Interviewer: The target is a CHRD domain-containing protein from Qipengyuania, possibly just one domain of it: MKLRPWVIALTGIAVAALYMGASAQSGSVLSANLYGEDVVGGGAGEEAYGDFNAYAEPAAQSLCYYLEAKGVGEVTSAHVHSGKRGKNGRELVALQMSAMDETCTGVSGETIDAMIARPADYYVDVHTDAYPRGALRGQLSG

The starting nanobody, numbered sequentially along its chain, is: QVQLQESGGGLVQAGGSLRLSCAASGSISGINYMGWYRQAPGKQREFVAISKGRYAFHAGSVKGRFTISRDNAKNTVYLQMNSLEPEDTAVYYCNVRVNGEQYWGQGTQVTVSA

Folding the sequences together gives this model.
């Protein structure tokens, strides 16, 4: 009577994605400095600037941010877009001007993950009546 | 009324370090927004780092080299600037936002020589 060898296949490949340094944090920061010279085709002059600062939480589907613009007059709209520097792309998120108080908006976790993974492929812009194609623009960084 | 006292600027060689401080006093109950902006000659003012609550935001150009921190007991914000480059040469301004108002420091010069 021949005994078959007992093969225990441990197929548990634990490819643990170790998140070094990610302790209690459930999201990531995203930031941009906004300038007229970064608008495709040109924007506001050299005295104009803005900034965008956000905390993005993929699991919460939440983008909480501050958005400020100076030297551009009254802002008519603002957005996050997909698009590399020098290219226009799709609008992804509508933003409100929010220099003093944090503003939060819902954004899909997939969109947030993409912005965190490759922030330079996304930009924030600000529009005014004088600059309907864009007054200020800046690529995200994280 | 809020008063801001900035310090820590100066001349430093490339690769060196500086630490900026901005202490707020006056009507400062409940400060939760303190930060640093800079303006180089011939350039627009840009944010450098912002501390709000538990969040810290850094401009992409300084991330990994500059670190903002805050001492809430002293209402003081710090900017630790390491691995300084000539492109970091600017006037650095403290910005504080409290009770729906913003306040700016007078600015401190940072000059990074090659």
């Amino acid at each position: 009577m021949k005994l078959r060898p007992w093969v225990i296949a441990l197929t548990g490949i634990a490819v643990a994605a170790l998140y070094m340094g990610a302790s209690a944090q459930s999201g990531s920061v995203l930031s941009a400095n906004l300038y007229g010279e970064d608008v495709v085709g040109g924007g506001a002059g050299e005295e104009a600037y803005g900034d965008f600062n956000a905390y993005a939480e993929p699991a919460a589907q939440s983008l909480c941010y501050y958005l400020e613009a100076k030297g551009v007059g009254e802002v008519t709209s603002a957005h996050v877009h997909s698009g590399k520097r020098g290219k226009n792309g799709r609008e992804l998120v509508a933003l409100q001007m929010s220099a003093m108080d944090e503003t939060c908006t819902g954004v899909s976790g997939e969109t947030i993950d993409a912005m965190i993974a490759r922030p330079a492929d996304y930009y924030v812009d600000v529009h005014t009546d004088a600059y309907p194609r864009g007054a200020l623009r800046g690529q995200l960084s994280g | 009324q809020v008063q801001l006292q900035e310090s820590g600027g100066g001349l430093v060689q490339a690769g060196g370090s500086l630490r900026l401080s901005c202490a707020a006093s006056g009507s400062i109950s409940g400060i939760n927004y303190m930060g640093w902006y800079r303006q180089a000659p011939g350039k627009q003012r840009e944010f450098v780092a912002i501390s709000k609550g538990r969040y810290a935001f850094h401009a992409g150009s300084v991330k990994g080299r500059f670190t903002i921190s805050r001492d809430n007991a002293k209402n003081t914000v710090y900017l630790q600037m390491n691995s300084l480059e000539p492109e970091d040469t600017a006037v650095y301004y403290c910005n504080v936002r409290v009770n729906g108002e913003q306040y700016w420091g007078q600015g401190t010069q940072v000059t990074v020589s090659a």

Designer: All the structures and outcomes here are computed predictions, and none has been measured.

Interviewer: Is R54V/G100Y predicted to improve binding?

Designer: No, predicted binding gets worse. The binder's R54 in CDR2 and G100 in CDR3 only graze the target's Y55 and M100, respectively. Neither replacement keeps a stable contact, and the nanobody sits differently. The starting design remains the running best.

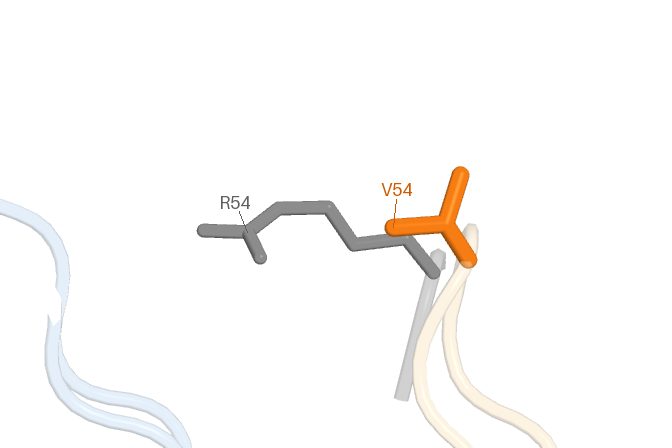
R54V, with the old binder overlaid on the new pose, old side chain gray and new orange; target residues, blue in these close-ups, are too distant to draw. In every panel, a dashed line is a polar contact in that particular model; a bond that most other predictions lack is treated as absent in the text.

Interviewer: Does F57Y make the modelled binder bind better?

Designer: No, it is predicted to bind worse. F57 in CDR2 rests against the target's V29, N53 and A54. Tyrosine adds only a hydroxyl, yet this candidate cannot be placed reliably, so it is dropped.

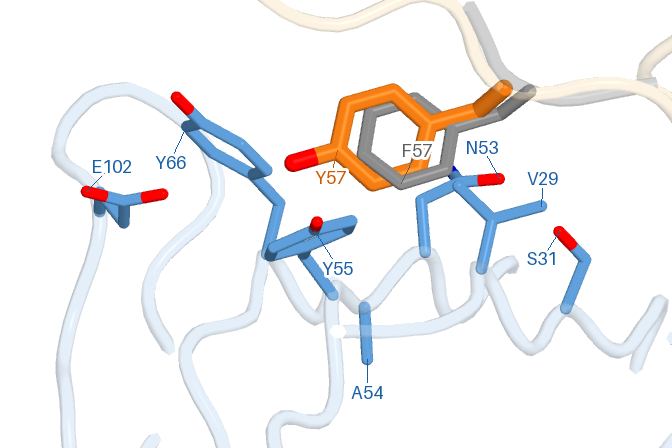
F57Y with the target's V29, N53, A54 and Y66.

Interviewer: Does R54A/Q102E leave predicted binding intact?

Designer: Yes, and improves it, giving a new running best. In CDR3, Q102 hydrogen-bonds to the target's E68 and touches its M100. Glutamate trades these for a salt bridge with the target's K70, despite the like charge of E68 nearby. A54 loses arginine's faint contact. The bridge may explain the gain, but the substitutions arrive together.

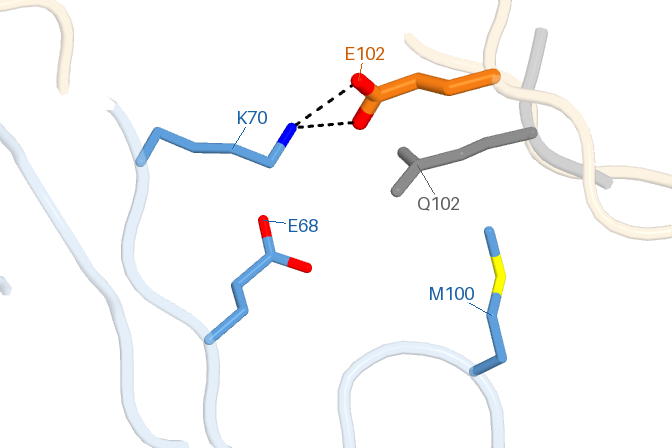
Q102E with the target's E68, K70 and M100.

Interviewer: What does A56Y/F57N do to the computed strength of the complex?

Designer: It weakens it greatly, leaving no dependable pose. In CDR2, A56 only skims the target's V29, while F57 covers V29, N53, A54 and now Y66. Small, polar asparagine probably cannot replace that ring, though added bulk at 56 could also hurt. Neither is kept.

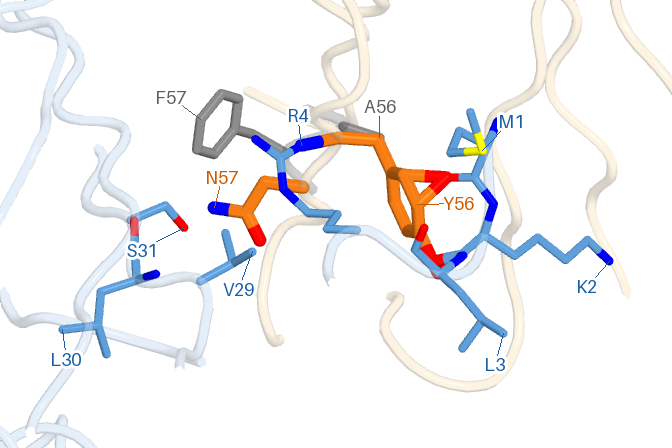
A56Y/F57N with the target's V29, L30, S31 and N-terminal residues.

Interviewer: Is Y55H/R97Y expected to improve binding?

Designer: Yes, and both carry forward. Histidine at 55 in CDR2 preserves the contact with the target's own Y55. In CDR3, R97 forms a salt bridge with the target's E68 but lies near its positive K70. Tyrosine hydrogen-bonds to E68 and still meets the target's M100, plausibly easing the repulsion. The binder's Y33 also gains a hydrogen bond to E68. Neither substitution can take sole credit.

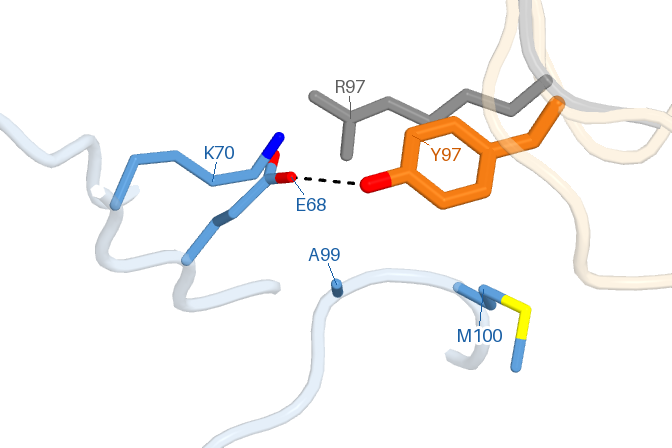
R97Y with the target's E68, K70, A99 and M100.

Interviewer: Does Y97F give better predicted binding?

Designer: No, it comes out worse, so tyrosine stays. Phenylalanine still leans on the target's M100 but lacks the hydroxyl that bonds to E68. That suggests a polar group is useful beside this acidic residue.

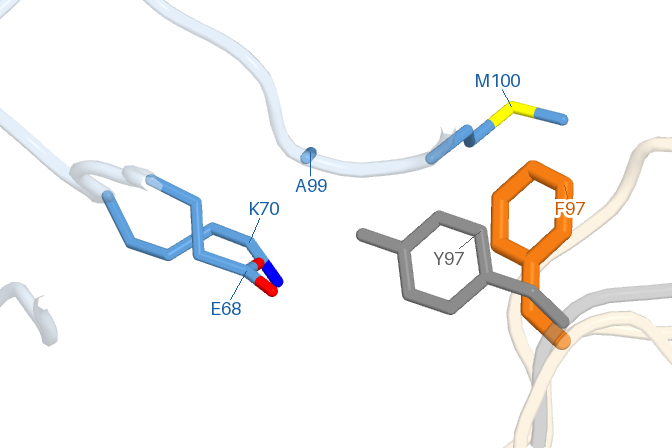
Y97F with the target's E68, K70, A99 and M100.

Interviewer: Does modelled binding survive Y97R/E102Q intact?

Designer: No, it is impaired, and the running best stands. Both positions revert to their starting residues. R97 regains its salt bridge to the target's E68 and Q102 its hydrogen bond there, but the bridge to K70 goes, as does the bond from the binder's Y33 to E68. The newer CDR3 pair appears to suit this mixed-charge patch better.

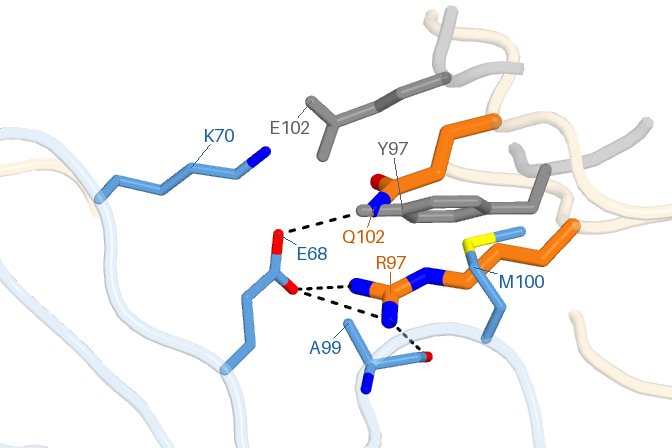
Y97R/E102Q with the target's E68, K70, A99 and M100.

Interviewer: How does G53V/Y97I affect the predicted strength of the complex?

Designer: It falls sharply, and the pair is discarded. Isoleucine reaches the target's M100 but cannot hydrogen-bond to E68, and the binder's Y33 loses its bond there too. In CDR2, G53 brushes the target's Y66, whereas valine makes no lasting contact. Losing glycine's flexibility might also strain the loop.

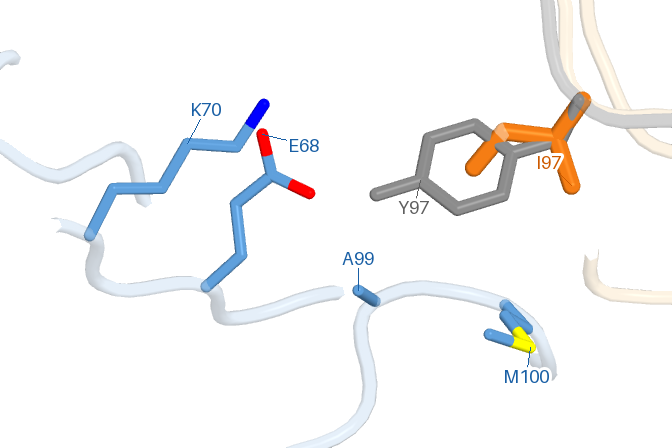
Y97I with the target's E68, K70, A99 and M100.

Interviewer: Does K52E improve binding in the predictions?

Designer: No, it makes it far worse, with no trustworthy pose, so lysine stays. K52 in CDR2 lies against the target's Y66 and hydrogen-bonds to the backbone of A99. Glutamate is shorter, cannot donate that bond, and is probably unwelcome on this acidic face.

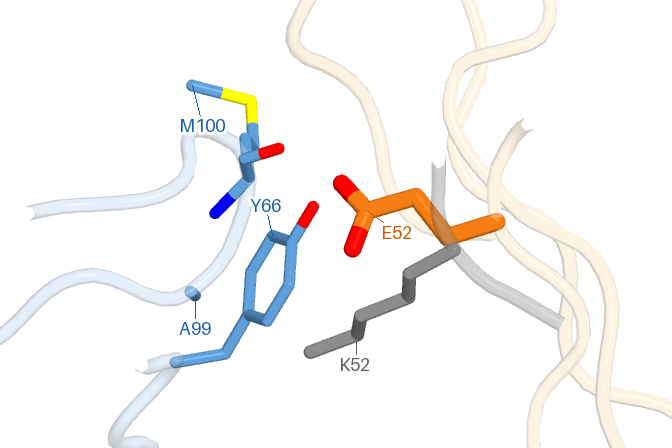
K52E overlaid on the earlier pose, with the target's Y66, A99 and M100.

Interviewer: Should I50L make the binder bind better?

Designer: No, it is predicted to bind worse and is dropped. I50 in CDR2 lightly touches the target's D51 and N53, and leucine just as lightly touches N53 and Y66. The framework's F47 loses contact with the target's S31, so the different branching may disturb neighbouring packing.

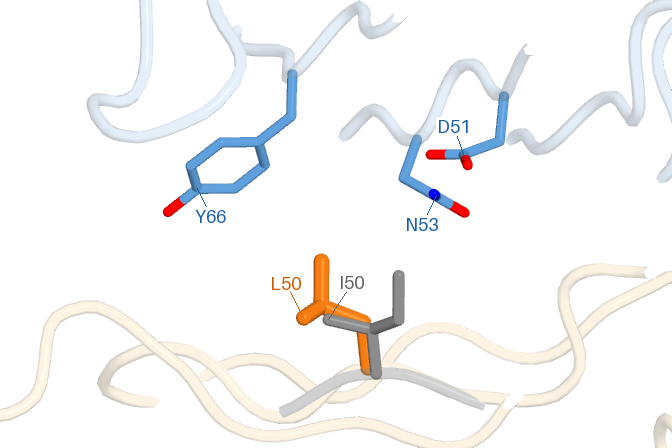
I50L with the target's D51, N53 and Y66.

Interviewer: Does A56V preserve computed binding?

Designer: Yes, and improves it, so valine joins the running best. Like alanine, it only grazes the target's V29, and the binder's Q44 actually loses a hydrogen bond to the backbone of the target's E46. The contacts don't explain this gain.

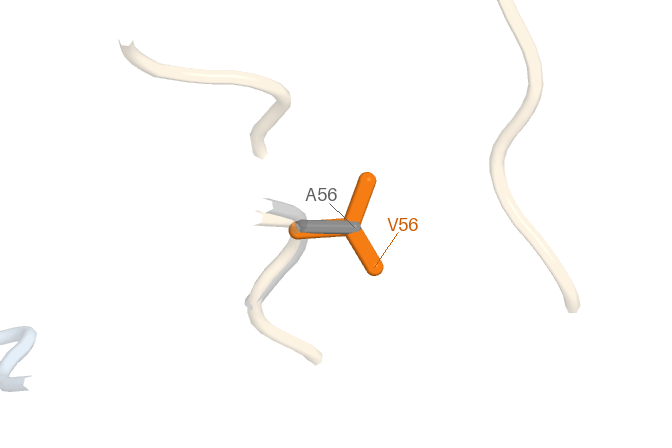
A56V, with no target residue near enough to draw.

Interviewer: What is Y33F/I50Y expected to do to the strength of the complex?

Designer: Weaken it severely, leaving the pose uncertain, so neither is kept. Y33 in CDR1 now only skims the target's E68 and A99, and I50 its D51 and N53. A large ring at 50 may crowd the interface, but that can't be separated from losing the hydroxyl at 33.

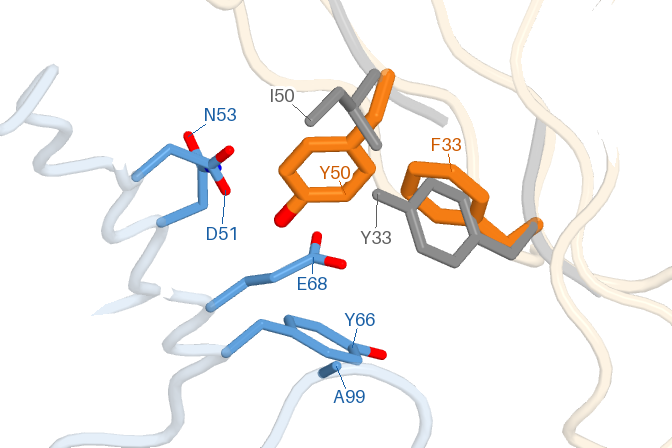
Y33F/I50Y overlaid on the earlier pose, with the target's D51, N53, Y66, E68 and A99.

Interviewer: Does F57A/Y97F improve predicted binding?

Designer: No, it is far worse, with no reliable placement, and is set aside. Alanine removes the ring covering the target's V29, N53, A54 and Y66, while phenylalanine removes the hydroxyl that bonds to E68. Y97F alone cost less earlier, so the missing ring probably adds to the damage.

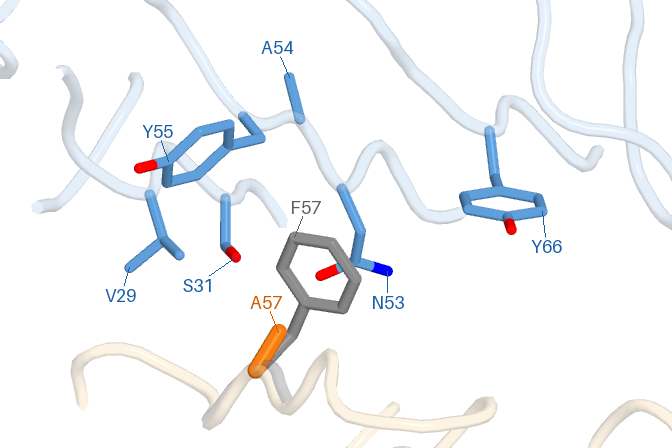
F57A overlaid on the earlier pose, with the target's V29, N53, A54 and Y66.

Interviewer: Does Y33M/G100Q make the modelled binder bind better?

Designer: Yes, predicted binding goes up, and this becomes the running best. The old residues make only glancing contacts, Y33 with the target's E68 and A99, and G100 with its M100. Neither new side chain touches the target consistently. The framework's E46 regains contact with the target's Y35, but the cause of the improvement is unclear.

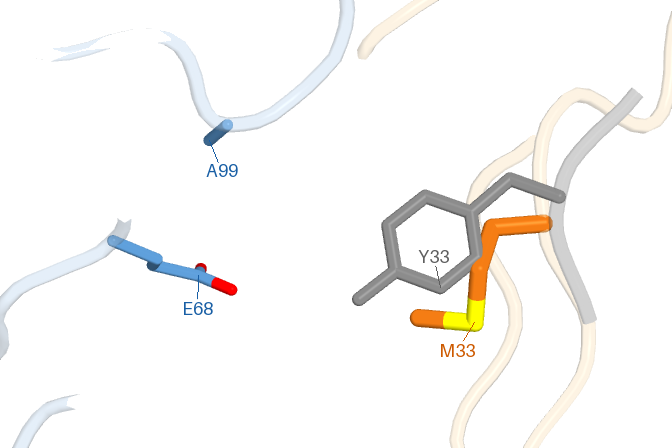
Y33M with the target's E68 and A99.

Interviewer: Does I50T/F57Y leave expected binding intact?

Designer: Yes, essentially untouched, so the running best is unchanged. Tyrosine keeps the contacts with the target's V29, N53 and A54 but not Y66, and threonine just brushes N53. The binder's M33 picks up the target's Y66 and M100, while K52 loses its bond to A99. Tyrosine at 57 is apparently tolerable in this setting, unlike earlier.

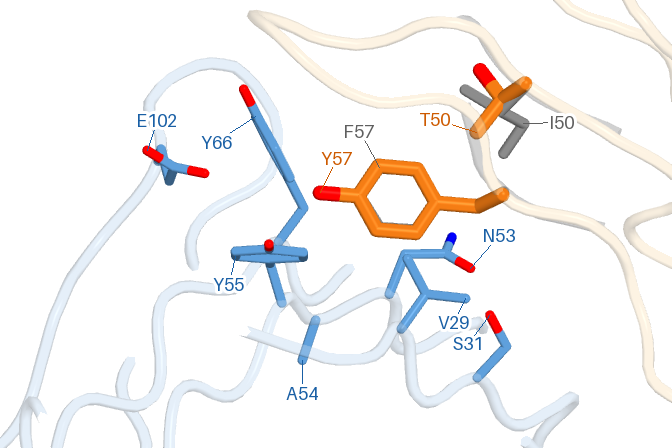
I50T/F57Y with the target's V29, N53, A54 and Y66.

Interviewer: What does F57E/Y97E do to the modelled strength of the complex?

Designer: It drops steeply, no credible pose emerges, and both are rejected. Glutamates replace the ring over the target's V29 and A54 and the ring against its M100. Burying charge is costly, and E97 would probably also repel the target's E68.

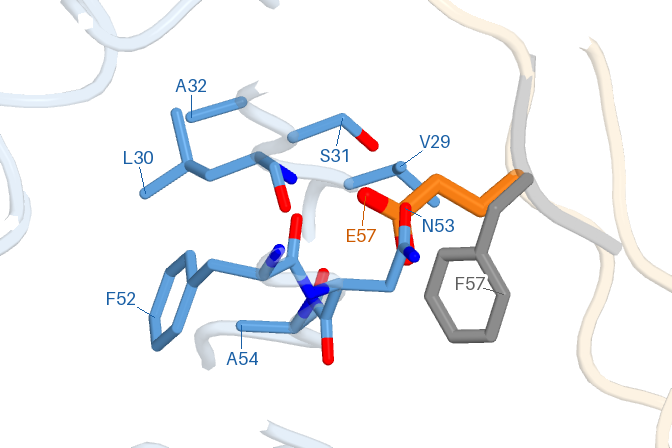
F57E overlaid on the earlier pose, with the target's V29, S31, N53 and A54.

Interviewer: Is F57Q predicted to improve binding?

Designer: No, it makes it far worse, and the pose is again unresolved. This time the loss belongs to position 57 alone. Even uncharged, a flexible polar side chain seems unable to cover the target's V29, N53, A54 and Y66 as a flat ring does. Phenylalanine stays.

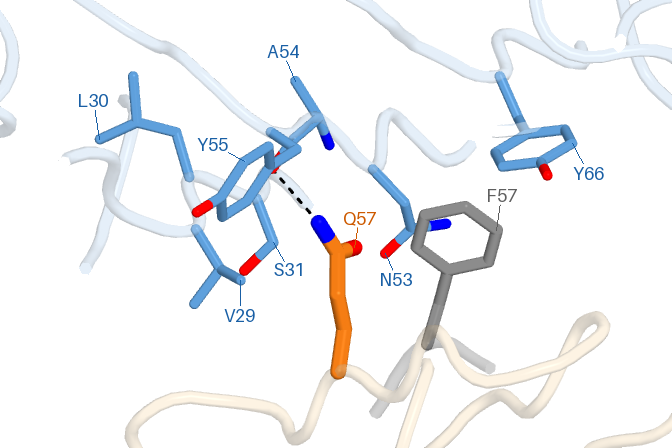
F57Q with the target's V29, N53, A54 and Y66.

Interviewer: Does Y97H give better computed binding?

Designer: Yes, it goes up, and histidine is kept. It stays against the target's M100 without tyrosine's hydrogen bond to E68, while the binder's Q100 gains one to the target's D101. So the E68 bond is dispensable. Since phenylalanine fared worse, a compact, polar ring may be what suits this spot.

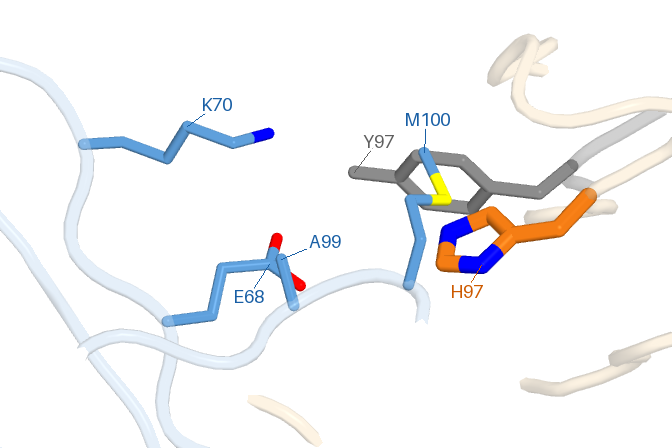
Y97H with the target's E68, K70, A99 and M100.

Interviewer: Which design is best overall?

Designer: That last candidate, carrying Y33M/R54A/Y55H/A56V/R97H/G100Q/Q102E. It has a confidently modelled interface and is predicted to bind far better than the start: QVQLQESGGGLVQAGGSLRLSCAASGSISGINMMGWYRQAPGKQREFVAISKGAHVFHAGSVKGRFTISRDNAKNTVYLQMNSLEPEDTAVYYCNVHVNQEEYWGQGTQVTVSA

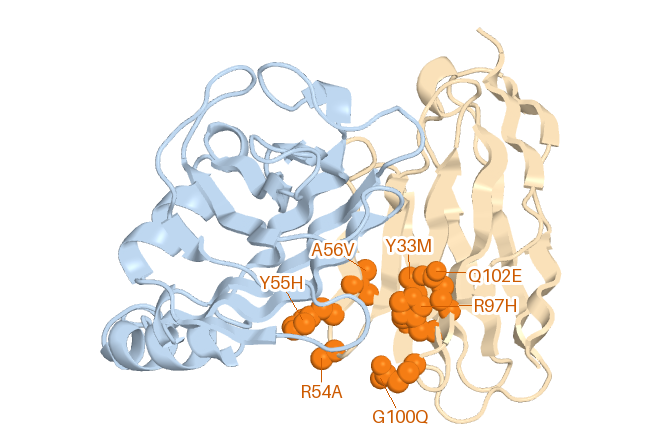
The final complex, target pale blue and binder pale orange, with side chains that differ from the start as orange spheres.

Interviewer: What does this target want from a binder?

Designer: The predictions favor an aromatic ring at binder position 57, preferably phenylalanine, over the target's V29, N53, A54 and Y66, and lysine at 52 reaching Y66 and the A99 backbone. In CDR3 they favor a polar ring at 97, ideally histidine, against the target's M100. Glutamate at 102 pairs with K70 and glutamine at 100 with D101, though neither was tried alone. Valine at 56 helps for reasons unseen.

The framework carries much of the interface too, although it was never varied. The binder's Y37 bonds to the target's D51, Q44 through E46 meet Y35 and Y49, F47 covers S31, N33, D51 and N53, and G60 and K63 hold S141 and G142.

The predictions argue against small or polar non-aromatic residues at 57, glutamate at 52 and purely nonpolar side chains at 97. Leucine at 50 also fares poorly, as do tyrosine at 50 and glutamate at 97, though those last two appear only alongside other substitutions.